Q: A phenylalanine on one of the target's loops touches both the first and second helices of the starting binder. The target is a DUF1499 domain-containing protein from Bdellovibrionota, and the binder is a 92-residue minibinder.

Target sequence: MVVRLFVLVIFNFKNAKKIFSSSPLLLLLLLTSCQGTPPTNLGVHDNKLRPCPDKPNCVVSYDFGEQKNFIEPIKSEEEPGRIKEKILGIVSKDKSAKIVEQNDTYLRAEYTSNLFKFVDDVEFWFGETGVVHFRSASRLGYSDLGANKDRIETIRFKFHQNDF

Starting binder: DEFLEEALKIALLALKKGMSEPEVERELGIAVDIFVEAIVEEFKEELEEEEEDDEEDEEEIEEEIKEFAKEMQKMMKEMMYQLLKLYKMLQQ

Folding the sequences together gives this model.
């Protein structure tokens, strides 16, 4: 069974090669698709951020039961306006980040990579007292080599420095 | 093939211009993941055209394709990282 799948993938590699080799216009279209379109699993639903897909390129502050994507939320007893102010200050100083959506208890930024312009969506929800929830997810690919986790831990560190 | 070749060329230029090796390897790995996912999706479409009758077989086939895609991504990323190292050595 594995050998049959391997042989079939090799034959289909020939077809994919034809698709990707045709023209400079195709290369331009592939570059635009590297950004991805905003997925449908963004936003706050039932006072929670959505779970991660079954991929390691996403971290979320909820334990949706044995998911490997779980990372502890940011702890804060500050009011939502102060929390939002701190997060905006951190995110706005990052040249790769663009704030694309915000309200009194929610913030979303798009983080764009330097080389291929891949986009990660980073969300914060702080409508619940004592905690700042987050979700950091790549739109495309499978592995992020820890990029989303590293981003969140950097933001957690800066949030607790009280520089803002 | 040409997609990955262009991605490798872009990655080599980024290293030459001073982008860090870990950052370049991370982005190149994502490009490989996208390439493999496109191949696997085209392969799934061809399988659905040939075998359409049994939902239980479809679930087993889907899981096998998913596992194969993971192994292919791992293998191709390793190959691309080795090529990146080789080209870096030849330019020094």

What surrounds that phenylalanine?

A: It is the target's Phe116, and with nearby Leu115 and Phe118 it forms a hydrophobic patch. The binder's Glu27 hydrogen-bonds to the loop's backbone and to Ser113, while its Arg26 forms a salt bridge with the target's Asp150. All structures and outcomes here come from computation, not from experiment.

Q: Each round alters the binder and is compared with the reference, the best design so far. What does D1M do, at the binder's N-terminus?

A: It is predicted to strengthen binding. Asp1 lies against the target's Phe13, whereas Met1, in a shifted pose, lies against Phe20. A flexible, nonpolar side chain plausibly suits an aromatic neighbour better than a carboxylate does. D1M enters the reference.

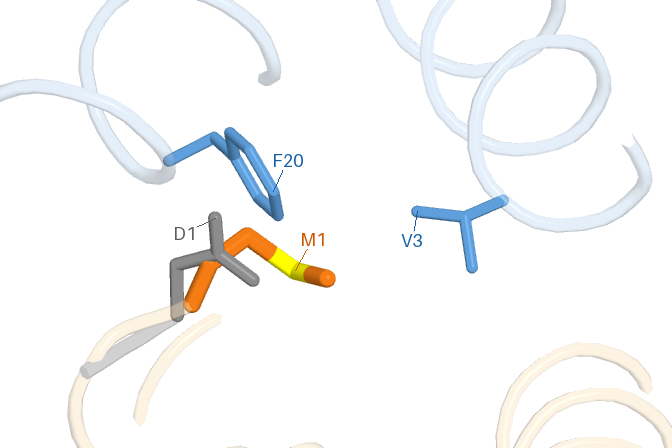
D1M near the target's Val3 and Phe20, with the old binder laid onto the new pose, the old side chain gray, the new one orange and target residues blue. Each close-up shows one of several predicted models, with close polar atoms joined by dashes; some don't hold up in repeat predictions, and the text doesn't count them.

Q: What about I30L, in the second helix?

A: The variant is predicted to bind more weakly and is set aside. Ile30 rests on the target's Phe118, Asp144 and Leu145. The leucine version has no reliable pose, so its contacts cannot be read. The two residues are isomers, which suggests that shape matters here.

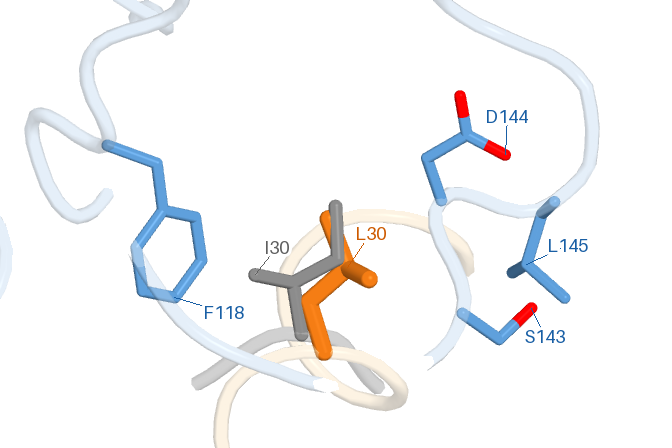
I30L with the target's Phe118, Ser143, Asp144 and Leu145.

Q: And A7V in the first helix, together with D33G in the second?

A: Predicted binding is about the same, so the reference stands. Valine meets the target's Phe116 just as alanine does, and glycine gives up only a faint contact with Ser143. The pose shifts, with gains and losses elsewhere that may cancel.

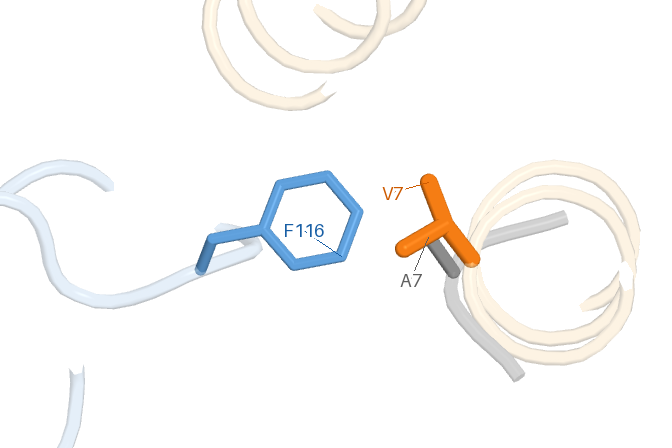
A7V beside the target's Phe116.

Q: How do R26L and L28Q fare, both in the second helix?

A: Together they are predicted to weaken binding greatly, and no dependable pose emerges. Arg26 hydrogen-bonds to the backbone of the target's Leu145, leans on Ala147 and pairs with Asp150. Leucine can supply neither polar interaction. The binder's Leu28 only grazes Phe116, but a polar glutamine could disturb the binder's own packing. Either substitution may be responsible, and neither is kept.

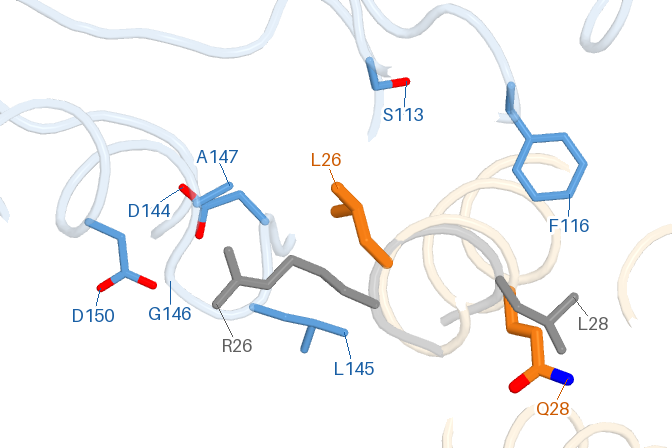
R26L and L28Q laid onto the earlier design's pose, near the target's Phe116, Leu145, Ala147 and Asp150.

Q: What comes of E42S in the second helix with F68R in the third?

A: The pair leaves predicted binding essentially unchanged and is not adopted. Glu42 brushes the target's Ile19 and Leu26, and serine still brushes Ile19. Phe68 has no lasting partner, while arginine just reaches the target's Ile10 and Phe11. Such marginal contacts seem to offer little to gain or lose.

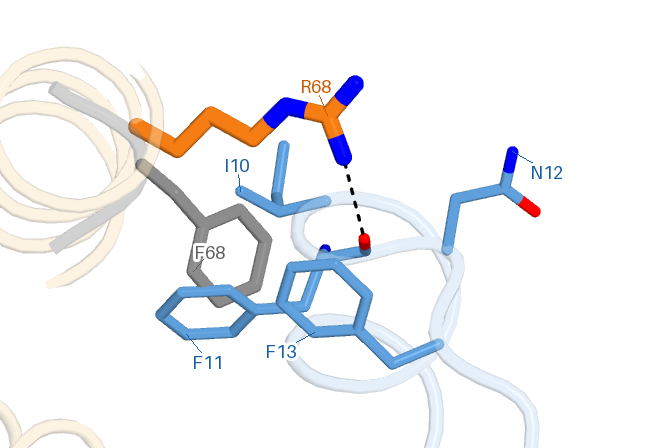
F68R near the target's Ile10, Phe11, Asn12 and Phe13.

Q: What does E46I do, farther along the second helix?

A: It makes no appreciable difference to predicted binding, and the reference stays. Glutamate skims the target's Lys18 and Ile19, and isoleucine, after a shift in pose, skims Asn12. The new hydrophobic side chain finds no real nonpolar partner.

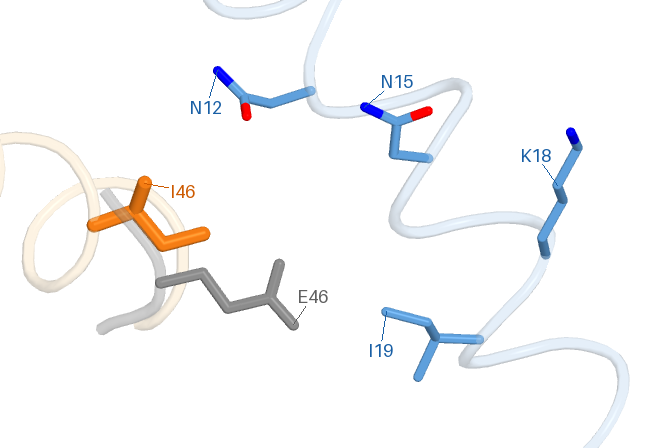
E46I with the target's Asn12, Asn15, Lys18 and Ile19.

Q: And if D33G and E46I come together?

A: That design is predicted to bind far more tightly, and it becomes the reference. Both positions lose their faint contacts, so neither new residue holds the target directly. Instead the pose shifts. The binder's Leu13 settles on the target's Leu115, and its Ala7 and Ile10 ease away from Phe116. Its Lys17 also approaches the target's Lys117, despite their like charges.

Neither substitution gives a gain in its earlier round, so the credit belongs to the combination. Removing both carboxylates may let the binder seat differently, but the contacts do not explain so large an effect.

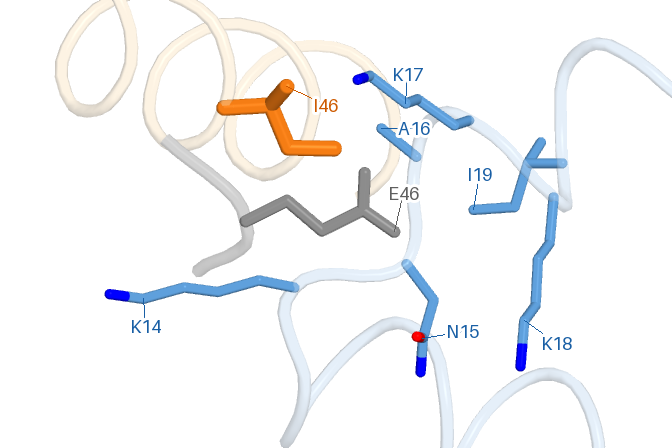
E46I near the target's Asn15, Lys18 and Ile19.

Q: What happens with I10M, in the first helix?

A: Binding is predicted to weaken, so isoleucine stays. The binder's Ile10 lightly touches the target's Leu115 and Phe116, and methionine presses more fully on Phe116. But the pose moves, parting the binder's Leu13 from Leu115 and its Ile34 from Leu140. The longer side chain may gain its contact at their expense.

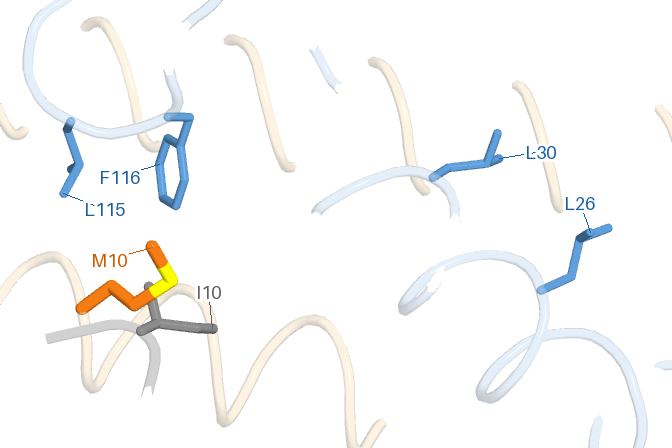
I10M with the target's Leu26, Leu30, Leu115 and Phe116.

Q: How about M72Q, in the third helix?

A: It is predicted to weaken binding sharply and is dropped. Neither methionine nor glutamine keeps a contact with the target, so the interface offers no explanation. A polar amide might fit poorly where methionine helps the binder's helices pack together.

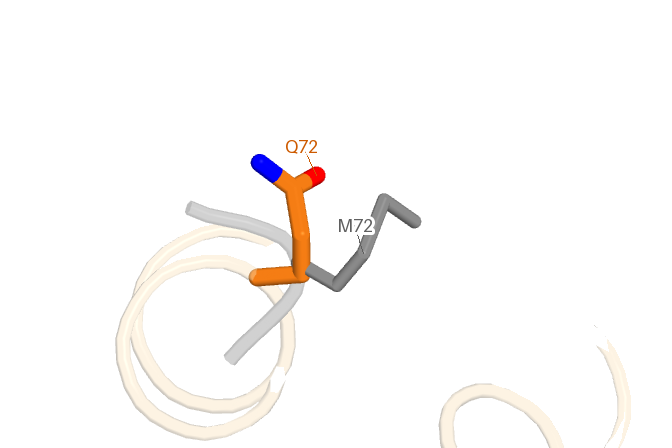
M72Q, with the old binder laid onto the new pose and no target residue close enough to draw.

Q: What does F43R do in the second helix?

A: This variant is predicted to bind much more weakly and is discarded. Neither side chain consistently touches the target. The pose shifts, and although the binder's Glu37 gains a salt bridge with the target's Lys55, its Leu13 leaves Leu115 and its Leu28 leaves Phe116. The aromatic ring may support the binder's shape.

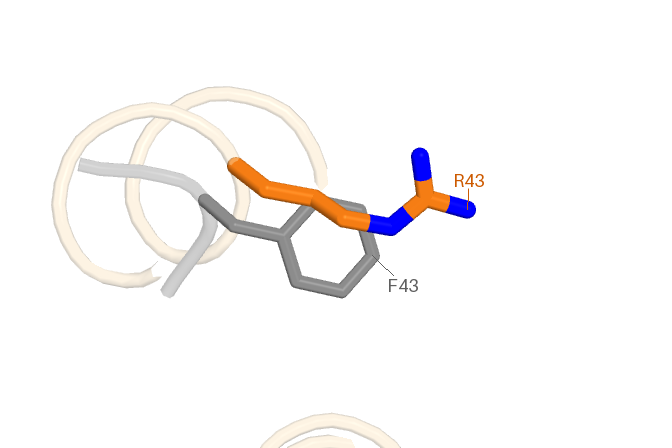
F43R, with the old binder laid onto the new pose and no target residue within drawing range.

Q: And A31K with E42G, also in the second helix?

A: A large weakening of binding is predicted, and the reference holds. Ala31 sits against the target's Phe116. Lysine reaches Cys34 and Phe118 as well, but brings a charge into a nonpolar patch. The binder shifts, its Leu13 losing Leu115 and its Met19 losing Asn114. Position 42 has no stable contact either way, though glycine could loosen the helix, so the blame cannot be assigned.

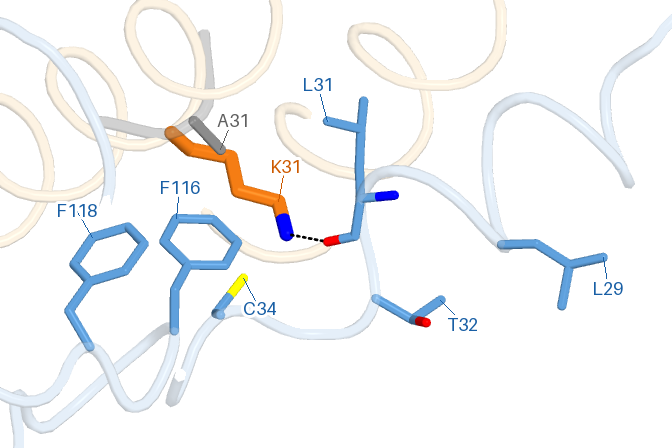
A31K among the target's Cys34, Phe116 and Phe118.

Q: What about V32I and E45L, in that same helix?

A: They are predicted to weaken binding severely, and neither is retained. Both positions lack a firm target contact before and after. In the shifted pose, the binder's Glu42 and Ile46 reach the target's Ile19, while its Leu13 slips off Leu115. Any harm from the added bulk or lost charge appears indirect.

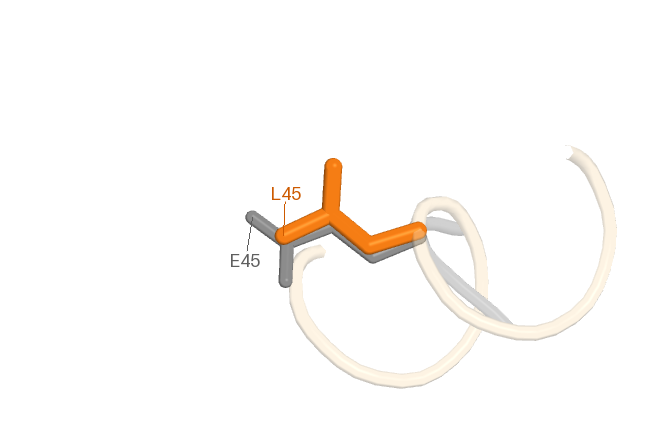
E45L, with the old binder laid onto the new pose and no target residue near enough to show.

Q: How does F43M turn out?

A: It is predicted to bind far more weakly, so Phe43 remains. Methionine grazes the target's Ile19, where phenylalanine has no regular partner, but the pose shifts and the binder's Leu13 again loses Leu115. Since charged and nonpolar replacements both fare poorly, the ring's shape probably matters beyond its hydrophobicity.

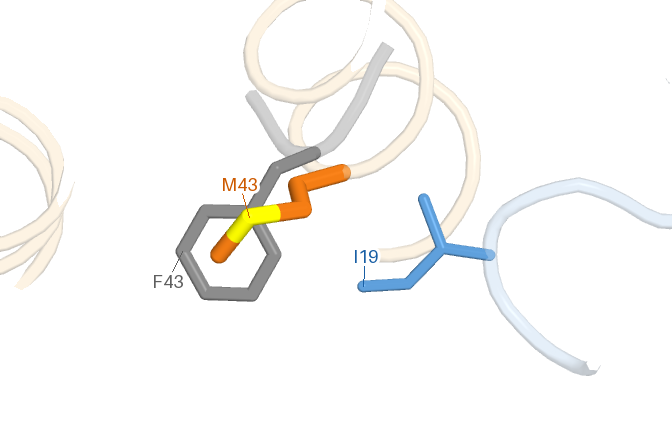
F43M near the target's Ile19, with the old binder laid onto the new pose.

Q: And E45Y on its own?

A: Tyrosine is predicted to weaken binding substantially and is not kept. Neither residue has a persistent target contact, yet the binder takes a different pose. The contacts do not say why. Both variants lacking Glu45 fare poorly, which hints that its charge is useful.

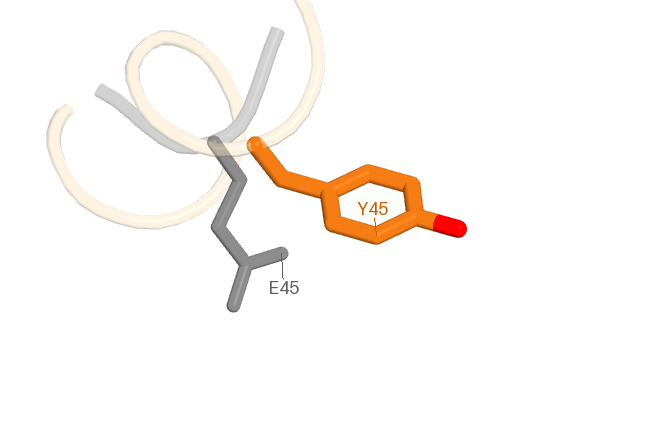
E45Y, with the old binder laid onto the new pose and no target residue close enough to appear.

Q: What does F3Y do alongside I10M, both in the first helix?

A: The pair is predicted to bind more weakly, leaving the reference as it is. Tyr3 reaches the target's Leu27, where Phe3 has no settled contact, and Met10 again presses on Phe116. The binder loses its hold on Leu115 through Leu13 and on Leu140 through Ile34. This resembles I10M alone, so tyrosine offers no evident rescue.

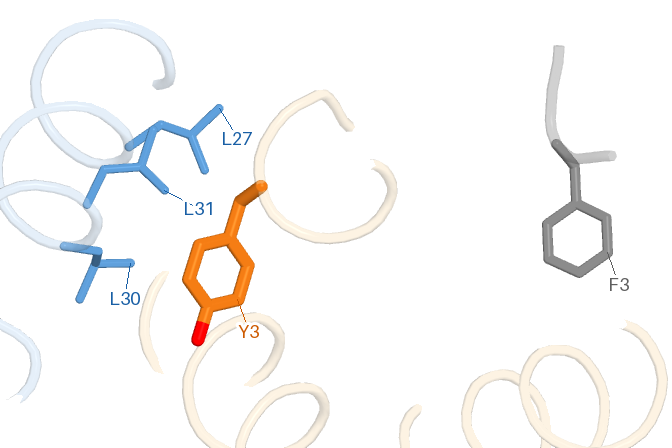
F3Y near the target's Leu27, Leu30 and Leu31, with the old binder laid onto the new pose.

Q: What about I34V, in the second helix?

A: It is predicted to strengthen binding and joins the reference. Isoleucine touches the target's Thr32, Phe118, Leu140 and Gly141, while valine keeps only the hydrophobic Phe118 and Leu140. Meanwhile the binder's Ile10 and Phe35 gain contact with Phe116, and its Glu27 with Phe118. Trimming a carbon may let the helix nestle closer to those rings.

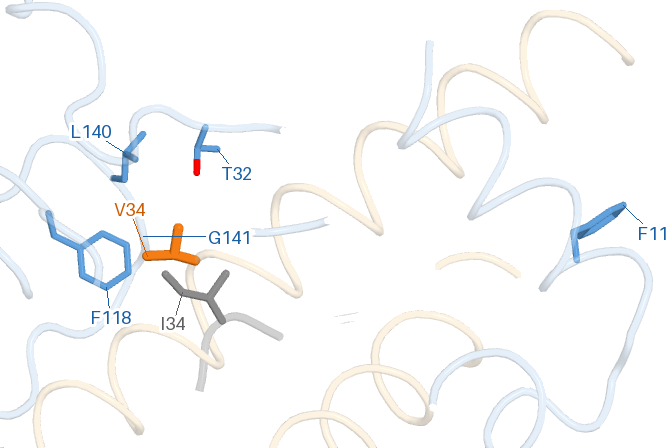
I34V with the target's Thr32, Phe118, Leu140 and Gly141.

Q: How does I30L fare with Val34 in place?

A: Binding is predicted to weaken greatly, so Ile30 stays. Leucine meets the same target residues, Phe118, Asp144 and Leu145. However, the binder's Glu27 loses Phe118, its Phe35 loses Phe116 and its Ile10 loses Leu115. A new hydrogen bond from its Glu23 to Asn114 does not compensate. Both rounds with leucine suggest that isoleucine's branching, close to the backbone, fits this spot better.

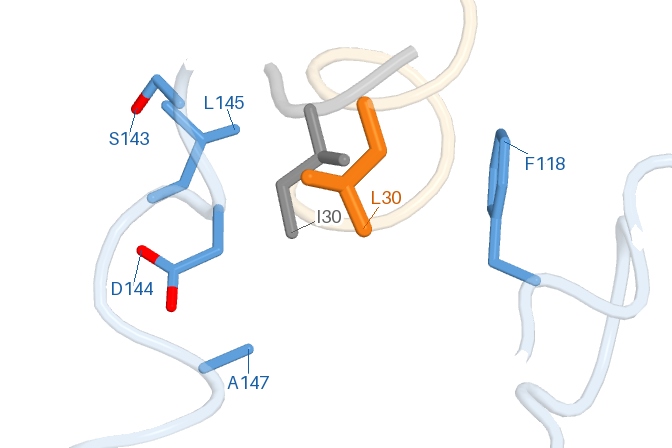
I30L with the target's Phe118, Asp144, Leu145 and Ala147.

Q: And L47G, late in the second helix?

A: The variant is predicted to bind more weakly and is left behind. Leu47 lies against the target's Phe11, a contact that glycine cannot replace. The pose shifts, and the binder's Phe35 trades Phe116 and Phe118 for Phe20. Lost nonpolar packing and a more flexible helix could both contribute.

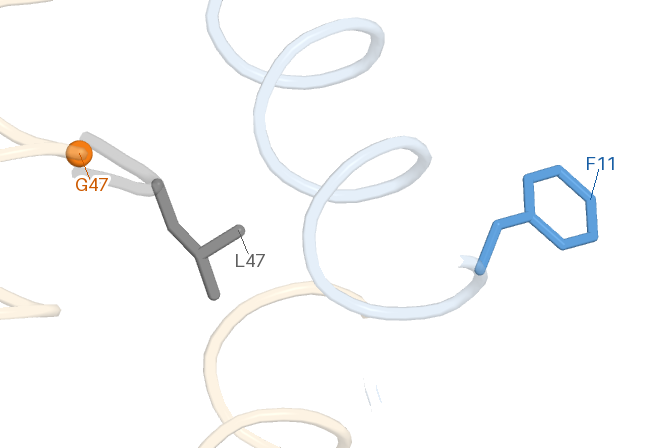
L47G beside the target's Phe11.

Q: Which design comes out best overall?

A: The one carrying D1M, D33G, I34V and E46I. It is predicted to bind far more tightly than the starting binder, with a confidently modelled interface.

Final binder: MEFLEEALKIALLALKKGMSEPEVERELGIAVGVFVEAIVEEFKEILEEEEEDDEEDEEEIEEEIKEFAKEMQKMMKEMMYQLLKLYKMLQQ

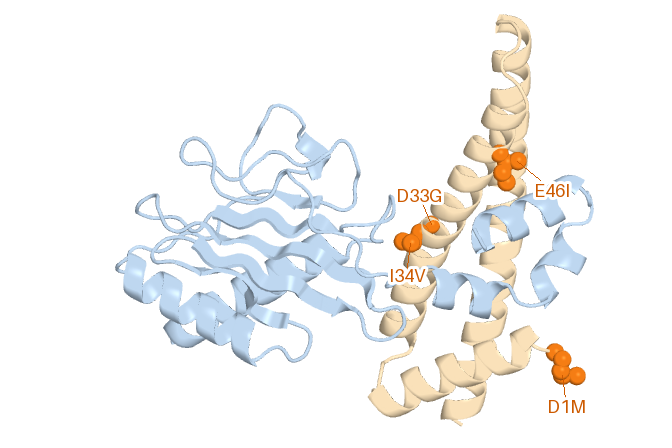
The whole final complex, with the target pale blue, the binder pale orange and side chains that differ from the start as orange spheres.

Q: So what does this target want from a binder?

A: The predictions favor closely fitted nonpolar side chains around the target's Leu115, Phe116 and Phe118. The binder supplies Ile10 and Leu13 from its first helix, and Ile30, a small Ala31, Val34 and Phe35 from its second. Polar anchors flank them, with the binder's Glu27 bonding to the loop backbone and its Arg26 pairing with the target's Asp150, though neither is tested alone.

In the final model, the target's N-terminal helix offers another surface. The binder's Phe43, Ile46 and Leu47 cover the target's Val7, Leu8 and Phe11, while its Glu42, Glu45 and Glu49 pair with Arg4. These contacts vary between poses and are less certain.

On the binder, the predictions favor methionine at position 1 and Gly33 together with Ile46. They disfavor leucine at 30, methionine at 10, glycine at 47 and the replacements tried for Phe43, Glu45 and Met72, even where those residues show no direct contact. Above all, they disfavor gaining a local contact at the cost of the fit around the target's Leu115, Phe116 and Phe118.